Candidate notes on a 90-residue minibinder against nucleoside 2-deoxyribosyltransferase

The surface under study was a helical stretch near the C-terminal end of the target, nucleoside 2-deoxyribosyltransferase from Clostridium perfringens. It is rich in lysine, with a few isoleucines forming greasy spots between the charges. The structures and the binding outcomes below were all computed, not measured, and should not be taken as experimental findings.

Target sequence: MKGYLASHFFNLGGLDFTSKLAEIIRREGIDLYVPQENGEINDKKSDKVVTDIDIWNGDINKLKEADILFACMDGVEIDSGVAGEIGYFNSMIENSPIERLIIGIYTDMRMHGVGEGHHYINLFVQGGINKNGVMIKEDNWTTLEQRIREEIKKFKIKRSID
Starting binder sequence: GALEILRKMEEAAQRILNGEGDKDDIALELVELVKQAEGEGKEEAKKVIKSAKAALLAIAMQEGDDNEEIFKALYANIAEIKKAEKKLSQ

The predicted pose of the binder on its target:
């Protein structure tokens, strides 16, 4: 079962978060693609020029192969690349009989805030995930890991009874 | 044989009902037992397979902690297993 982790965090905290998510997902037996790990498009030591089309081809070919998209929704706004990947994958789900799953991951503690203290997710992006998948909204590692493992297991069960 | 597979399916269903372990892990065991039962091709097991798949779907589609639909489906599955066991023992 193949997965794609859509995460566009490039600071120390975000890279650590992405790595820990990838470890959790891989422990559940998912063959996971993480774009930040792709040496062909992220090799800073090579003289090769990486174009925007090269980035698109490298990532989209992996997204097309995925059974599950894990999308990190955190940030001031959802990253434009993550939103694009979500839109692409939602189209794959809605236009194919192949059973696929999208899992939105949102960990911003301001989900519990009120009024101006509340952080809102873009309704269009969240709506697509809620229609074709599931939103995981957890602000601690214990419950986040539990929810991710549960949703992977449920999807495995569902795919296996057909 | 088919009778042993049905006994294992009943034990797995009962473990979920009794809260004996992780129900999703036990459900994955039950998936494998369903495949084995399908491979045996016994007419007497067809309703067992159908009811087991219904129980598995209820587990996979669960939201929150309400087990009512799961338990209803598991009780129905166990009833079909017991009927099939009786027929296969004659």
């Amino acid at each position: 079962m193949k997965g794609y982790l859509a995460s566009h965090f490039f600071n120390l905290g975000g890279l650590d978060f992405t790595s820990k998510l990838a470890e959790i997902i891989r422990r559940e037996g998912i063959d996971l693609y993480v774009p930040q790990e792709n040496g062909e498009i992220n090799d800073k030591k090579s003289d090769k020029v990486v174009t925007d089309i090269d980035i698109w081809n490298g990532d989209i070919n992996k997204l097309k192969e995925a059974d599950i998209l894990f999308a990190c929704m955190d940030g001031v706004e959802i990253d434009s690349g993550v939103a694009g990947e979500i839109g692409y994958f939602n189209s794959m789900i809605e236009n194919s009989p192949i059973e696929r799953l999208i899992i939105g991951i949102y960990t911003d503690m301001r989900m519990h805030g009120v009024g101006e203290g509340h952080h809102y997710i873009n309704l269009f992006v969240q709506g697509g995930i809620n229609k074709n998948g599931v939103m995981i909204k957890e602000d601690n590692w214990t419950t986040l890991e539990q929810r991710i493992r549960e949703e992977i297991k449920k999807f495995k069960i569902k795919r296996s009874i057909d | 044989g088919a009778l042993e597979i049905l006994r294992k399916m009943e034990e797995a269903a009962q473990r979920i009902l009794n809260g004996e372990g992780d129900k999703d892990d036990i459900a994955l065991e039950l998936v494998e037992l369903v495949k084995q039962a399908e491979g045996e091709g016994k007419e007497e097991a067809k309703k067992v397979i159908k009811s087991a798949k219904a129980a598995l779907l209820a587990i996979a589609m669960q939201e929150g902690d309400d087990n009512e639909e799961i338990f209803k489906a598991l009780y129905a599955n166990i009833a079909e297993i017991k009927k099939a066991e009786k027929k296969l023992s004659q």

On the target, the binder covered Lys153, Lys154, Lys156, Ile157, Lys158, Ser160 and Ile161. It did so with two helices, 2 and 3, and with residues in the loops beside them. Asp22 and Asp25 formed salt bridges with target Lys153, while Leu28, Leu56, Leu57 and Ala60 lay against the isoleucines. Each candidate below carried its mutations on the incumbent, the best design up to that point.

1. The first candidate combined p.Lys8Arg, p.Lys23Met and p.Ala27Gly in the binder. Lys8 (helix 1) and Lys23 (helix 2) had no steady contact with the target, whereas Ala27, also in helix 2, rested on target Ile157. Once the three mutations were adopted, the binder was predicted to bind the target more tightly, and the candidate became the incumbent. Gly27 kept only a marginal contact with Ile157, but nearby Asp24 now lay along target Lys154 and formed a salt bridge with it, and Val31 reached Ile157. The smaller residue at 27 may have let helix 2 settle closer, though the three changes were not separated.

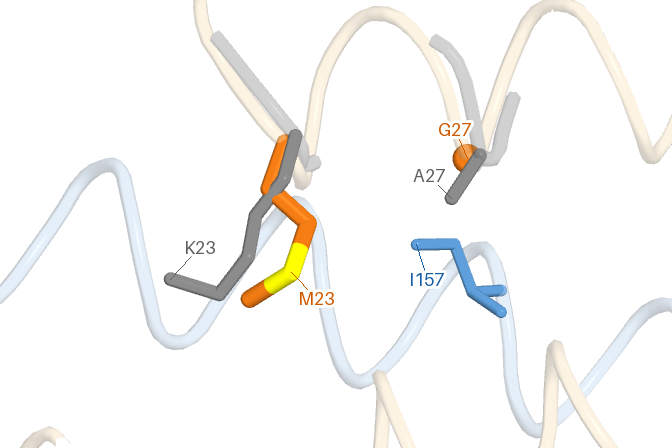
Close-up of p.Ala27Gly and p.Lys23Met near target Ile157, with the old side chains in gray, the new ones in orange and the target's residue in blue. Only one of the repeated predictions is pictured each time, with dashes for its possible hydrogen bonds; the discussion ignores those that don't recur across predictions.

2. This candidate carried p.Leu28His, p.Ile59Phe and p.Met61Lys. Leu28 in helix 2 covered target Lys153, Lys156 and Ile157; Ile59 in helix 3 made a hydrogen bond to target Lys154 through its backbone; Met61, at the end of helix 3, lay against target Lys158. Built from the incumbent, the variant was predicted to be a far weaker binder, and the incumbent stayed. The model did not settle on a trustworthy placement, so no new contacts could be read. One likely factor was Lys61, which put a positive charge beside the target's own lysine.

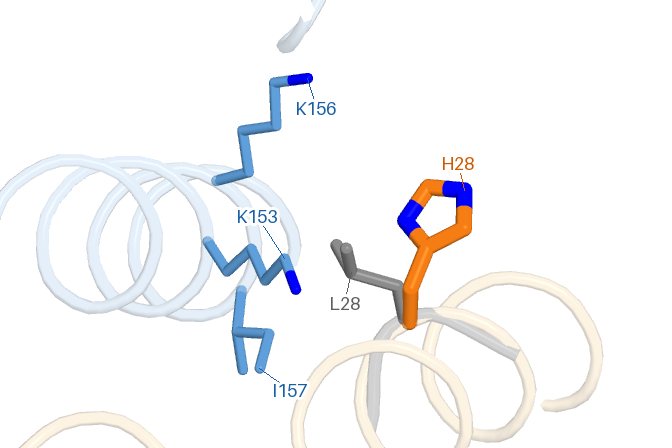
Close-up of p.Leu28His laid onto the earlier design's pose, with target Lys153, Lys156 and Ile157.

3. Next came p.Val31Thr, p.Lys35Asn and p.Lys53Tyr. Val31 in helix 2 nestled against target Ile157 and Ser160, Lys35 in the same helix only grazed Ser160, and Lys53 in helix 3 lay over target Ile161. As a result of these mutations, predicted affinity dropped sharply, and the incumbent was kept. The binder's position on the target became uncertain in the model. Threonine is more polar than valine and may have suited Ile157 less well, but the result belongs to the three changes together.

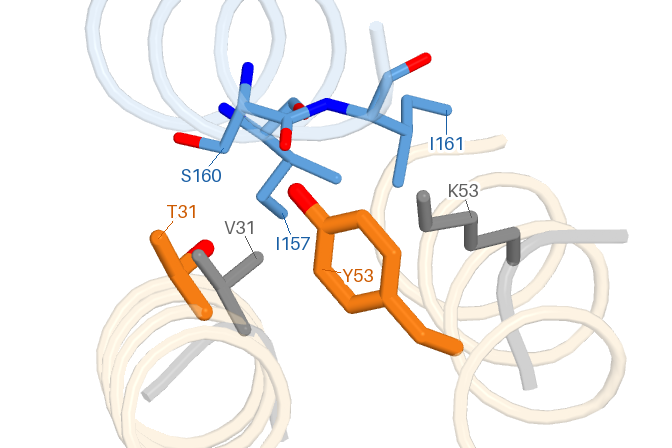
Close-up of p.Val31Thr and p.Lys53Tyr laid onto the earlier design's pose, with target Ile157, Ser160 and Ile161.

4. The mutations here were p.Lys53Tyr, p.Leu56Ala and p.Ile59Val, all in helix 3. In the incumbent, Lys53 touched target Ile161, Leu56 filled the space against target Ile157 and Ile161, and the backbone of Ile59 hydrogen-bonded to target Lys154. Swapped into the incumbent, the set was predicted to impair binding badly and was dropped. No dependable pose emerged. Alanine at 56 offers much less greasy surface than leucine, which probably left the two isoleucines poorly covered.

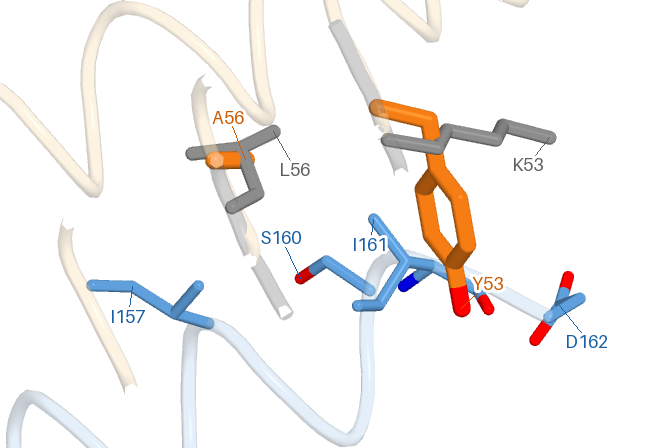
Close-up of p.Leu56Ala and p.Lys53Tyr laid onto the earlier design's pose, with target Ile157, Ser160, Ile161 and Asp162.

5. This candidate brought in p.Gly27Tyr, p.Lys35Ala and p.Ala60Tyr. Gly27 and Lys35, both in helix 2, sat at the fringe of the contact, near target Ile157 and Ser160 respectively. Ala60 in helix 3 lay directly against target Ile157 and Lys158. With these changes, the modelled association with the target seemed to deteriorate severely, and the incumbent remained. The prediction gave no reliable arrangement of the two chains. Two large tyrosines had replaced two very small residues, so crowding was a reasonable suspicion.

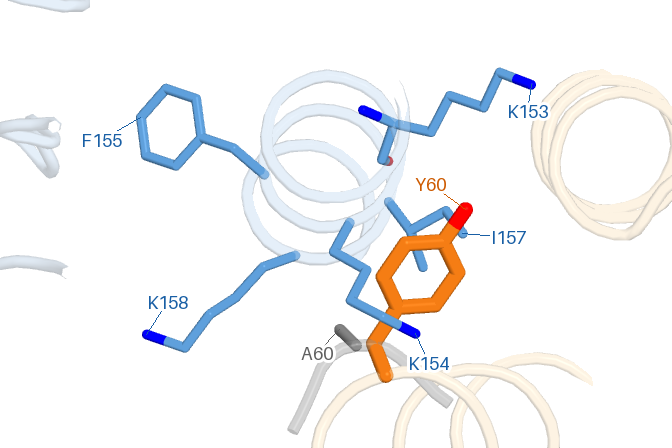
Close-up of p.Ala60Tyr laid onto the earlier design's pose, with target Lys153, Lys154, Phe155, Ile157 and Lys158.

6. Three helix 3 mutations were combined: p.Leu56Ile, p.Ala60Trp and p.Met61Asp. Leu56 covered target Ile157 and Ile161, Ala60 sat against Ile157 and Lys158, and Met61 lay along Lys158. Should the binder carry this set, the model expected its affinity for the target to fall steeply, so the incumbent was retained. The complex could not be placed with confidence. Tryptophan is far bulkier than alanine and may not have fitted at 60; the new acid at 61, although opposite in charge to Lys158, did not rescue the set.

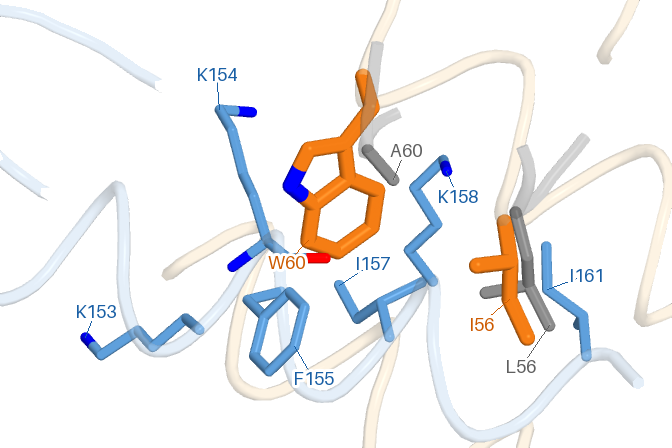
Close-up of p.Ala60Trp and p.Leu56Ile laid onto the earlier design's pose, with target Lys153, Lys154, Phe155, Ile157, Lys158 and Ile161.

7. Here p.Asp25Ser, p.Leu56Trp and p.Ala60Lys were tested together. Asp25 in helix 2 formed a salt bridge with target Lys153, Leu56 rested on target Ile157 and Ile161, and Ala60 on Ile157 and Lys158. Once these mutations were adopted, the binder was predicted to hold the target far more loosely, and they were not carried forward. The model offered no firm docking. Serine cannot replace the lost negative charge, and Lys60 added a positive one next to a lysine, so charge alone could account for much of the loss.

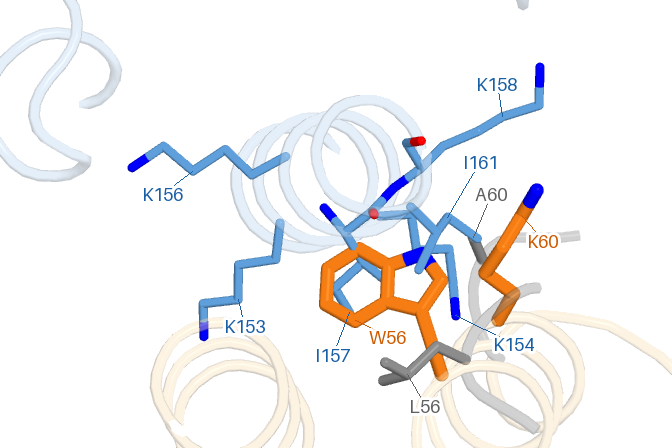
Close-up of p.Ala60Lys and p.Leu56Trp laid onto the earlier design's pose, with target Lys153, Lys154, Lys156, Ile157, Lys158 and Ile161.

8. This candidate changed the acidic cluster: p.Asp22Leu, p.Asp24Arg and p.Asp25Thr. Asp22, in the loop before helix 2, and Asp25 each formed a salt bridge with target Lys153; Asp24 formed one with target Lys154 and also lay against both lysines. The variant was built from the incumbent and, toward the target, was predicted to be much the weaker binder. The incumbent stood. The binder took up a different pose in which Leu22, Arg24 and Thr25 had no steady contact with the target. Three negative charges had gone and a positive one had arrived, a poor match for a lysine-rich surface.

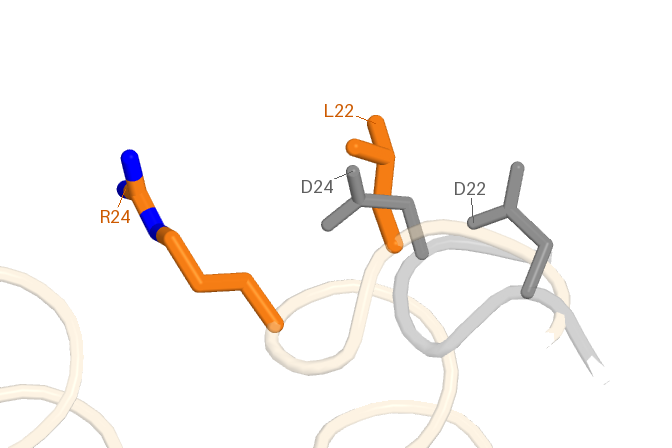
Close-up of p.Asp24Arg and p.Asp22Leu with the old binder laid onto the new pose, where no target residue is close enough to be drawn.

9. The mutations were p.Val31Met, p.Leu57Ala and p.Met61Val. Val31 contacted target Ile157 and Ser160, Leu57 in helix 3 covered target Ile161, and Met61 lay against target Lys158. As a result, computed affinity decreased by a wide margin, and the incumbent was unchanged. The predicted placement was too uncertain to yield contacts. All three replacements were nonpolar, so polarity was not the issue; the shorter side chains at 57 and 61 may simply have covered less of the target.

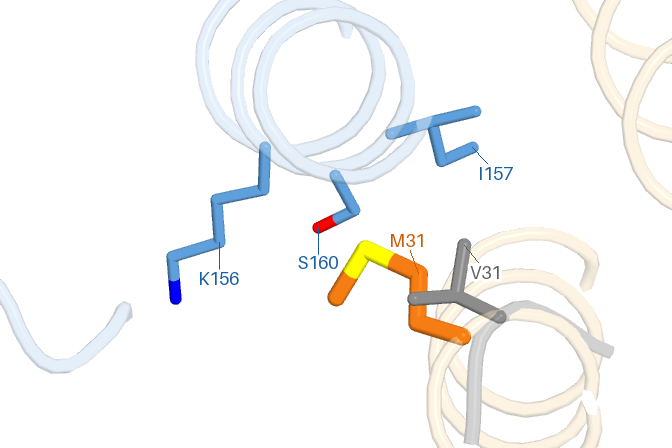
Close-up of p.Val31Met laid onto the earlier design's pose, with target Lys156, Ile157 and Ser160.

10. This set was p.Lys53Met, p.Leu56Glu and p.Leu57Glu, all in helix 3. All three original residues touched target Ile161, and Leu56 also touched target Ile157. Swapped into the incumbent, the mutations were predicted to damage binding heavily, and the incumbent was kept. No convincing pose was found. Glutamate is charged and a poor partner for isoleucine, so placing two of them where leucines had covered greasy side chains probably cost the contact.

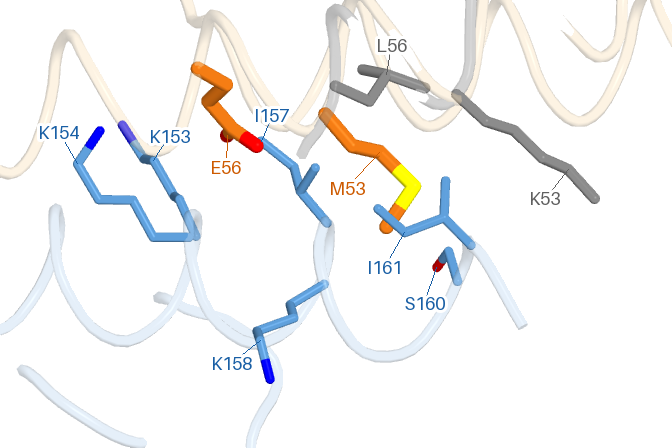
Close-up of p.Lys53Met and p.Leu56Glu laid onto the earlier design's pose, with target Lys153, Lys154, Ile157, Lys158, Ser160 and Ile161.

11. Next were p.Leu28Phe, p.Leu56Ile and p.Gln62Ile. Leu28 covered target Lys153, Lys156 and Ile157, Leu56 covered Ile157 and Ile161, and Gln62, in the loop after helix 3, made only a glancing contact with target Lys154. With this set, the association was predicted to worsen greatly, and the incumbent held its place. The model again failed to commit to one arrangement. The new side chains were all greasy like the leucines, so lost polarity match does not explain the result at 28 or 56; a demand for leucine's particular shape is possible but unproven.

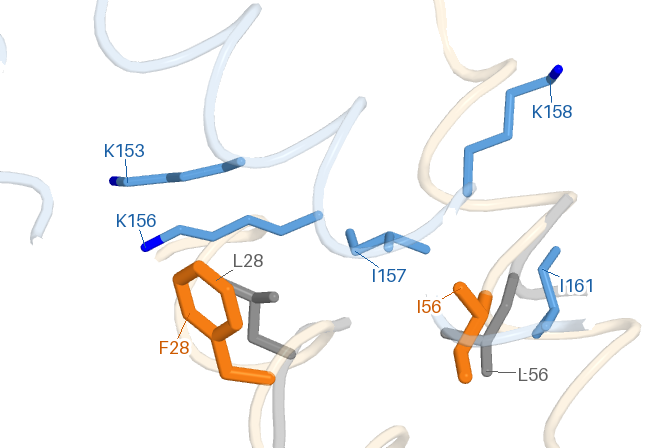
Close-up of p.Leu28Phe and p.Leu56Ile laid onto the earlier design's pose, with target Lys153, Lys156, Ile157, Lys158 and Ile161.

12. The candidate carried p.Gly27Phe, p.Val31Leu and p.Leu56Tyr. Gly27 sat at the edge of target Ile157, Val31 touched Ile157 and Ser160, and Leu56 bridged Ile157 and Ile161. Should the binder carry these mutations, its affinity was forecast to fall far below that of the incumbent, which therefore stayed. Its position on the target could not be trusted. All three side chains had grown, and too much bulk between helix 2 and the target was a plausible cause.

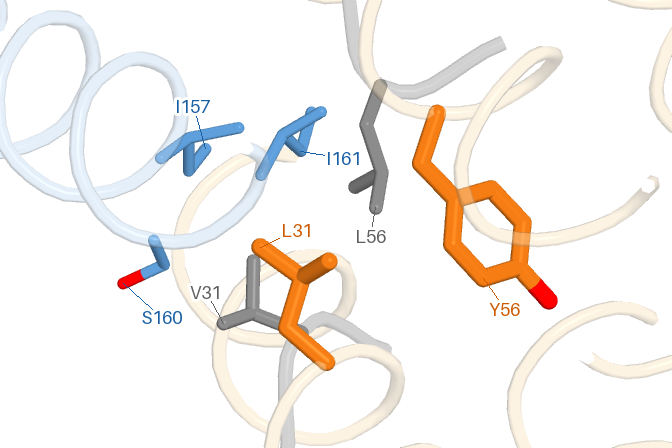
Close-up of p.Val31Leu and p.Leu56Tyr, with target Ile157, Ser160 and Ile161.

13. Here p.Asp25Phe, p.Lys53Ala and p.Met61Ser were combined. Asp25 held its salt bridge with target Lys153, Lys53 lay over target Ile161, and Met61 lay against target Lys158. Once they were adopted, the binder was predicted to bind much more loosely, and the incumbent was not replaced. No settled interface could be described. Phenylalanine at 25 cannot form the salt bridge to Lys153, which may have contributed, alongside the smaller side chains at 53 and 61.

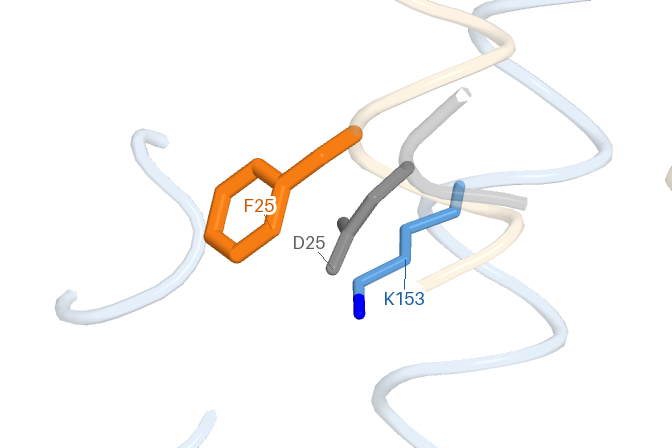
Close-up of p.Asp25Phe laid onto the earlier design's pose, with target Lys153.

14. This candidate joined p.Asp22Asn, p.Leu28Ser and p.Leu56Tyr. Asp22 formed a salt bridge with target Lys153, Leu28 covered Lys153, Lys156 and Ile157, and Leu56 lay on Ile157 and Ile161. Built from the incumbent, it was modelled as a drastically weaker binder and was set aside. The two chains had no reliable predicted fit. Asparagine is close to aspartate in size but has no charge, and serine is small and polar where leucine was greasy, so both an ionic and a nonpolar contact were probably weakened.

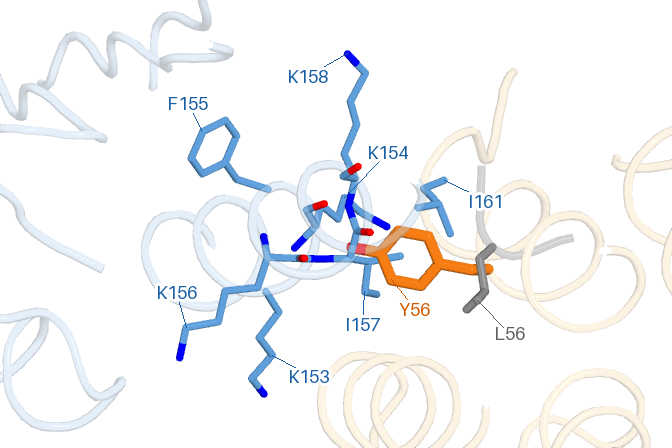
Close-up of p.Leu56Tyr laid onto the earlier design's pose, with target Lys153, Lys154, Phe155, Lys156, Ile157, Lys158 and Ile161.

15. The mutations p.Leu3Lys, p.Lys50Arg and p.Glu69Pro fell in helices 1, 3 and 4. None of the original residues had a steady contact with the target. As a result of the set, predicted affinity declined severely, and the incumbent remained. The pose was lost from confidence, and the contacts do not explain why. Proline often disrupts helices, so Pro69 may have disturbed the binder's own fold, but this was not tested alone.

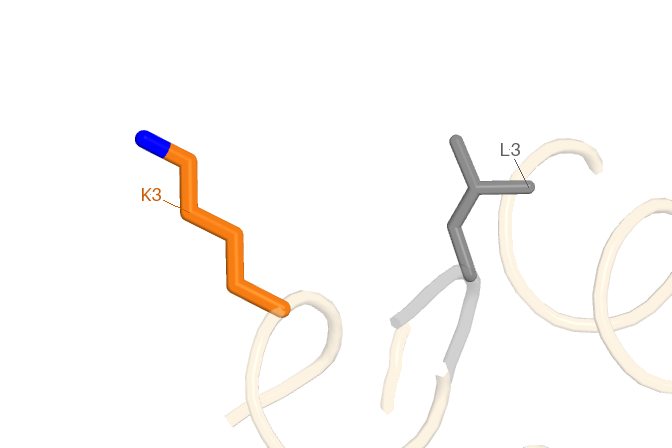
Close-up of p.Leu3Lys laid onto the earlier design's pose, where no target residue is close enough to be drawn.

16. This candidate carried p.Asp24Phe, p.Lys46Glu and p.Tyr75Arg. Asp24 lay against target Lys153 and Lys154 and formed a salt bridge with Lys154; Lys46 in helix 3 and Tyr75 in helix 4 had no steady target contact. Swapped into the incumbent, the set was predicted to boost binding, and it became the new incumbent. Phe24 now covered target Glu150 as well as both lysines. Asp25 lay along Lys153, and the backbone hydrogen bond to Lys154 passed from Ile59 to Gln62. The broad aromatic ring probably gained contact with the greasy parts of the lysine side chains, though the other two changes may have helped.

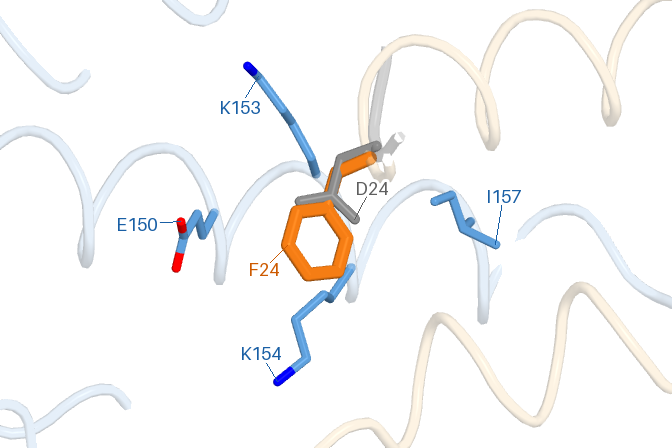
Close-up of p.Asp24Phe, with target Glu150, Lys153, Lys154 and Ile157.

This last incumbent was the best design overall. It combined the mutations of candidates 1 and 16, and its predicted binding was far stronger than that of the starting design.

Final binder sequence: GALEILRRMEEAAQRILNGEGDMFDIGLELVELVKQAEGEGKEEAEKVIKSAKAALLAIAMQEGDDNEEIFKALRANIAEIKKAEKKLSQ

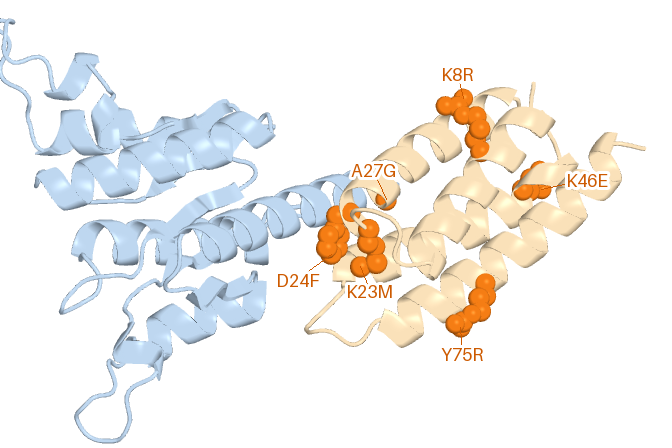
The whole final complex, with the target in pale blue, the binder in pale orange and the side chains that differ from the start shown as orange spheres.

What the predictions favor on this target is a greasy center with acids at one edge. Leu28, Val31, Leu56 and Leu57 cover target Ile157, Ile161 and their neighbors, and every set that altered one of them was predicted to do far worse. Even similar greasy replacements appeared in losing sets, so keeping these residues is the cautious choice, although none was tested alone. Position 60 favors a small residue: tyrosine, tryptophan and lysine there all came with large predicted losses. Position 27 points the same way, with glycine in a winning set and tyrosine and phenylalanine in losing ones. Met61, against target Lys158, is also best left alone, since lysine, aspartate, valine and serine all featured in failures.

At the lysine-rich edge, Asp22 and Asp25 are worth keeping for their salt bridges with target Lys153. Position 24 is more flexible: an acid served there and phenylalanine came with a further gain, while arginine appeared in a set that lost the pose. The predictions therefore advise against adding positive charge facing these lysines, charged side chains over the isoleucines, and bulk at positions 27 and 60. Away from the interface, a proline within a helix is a risk, though that too rests on a combined set.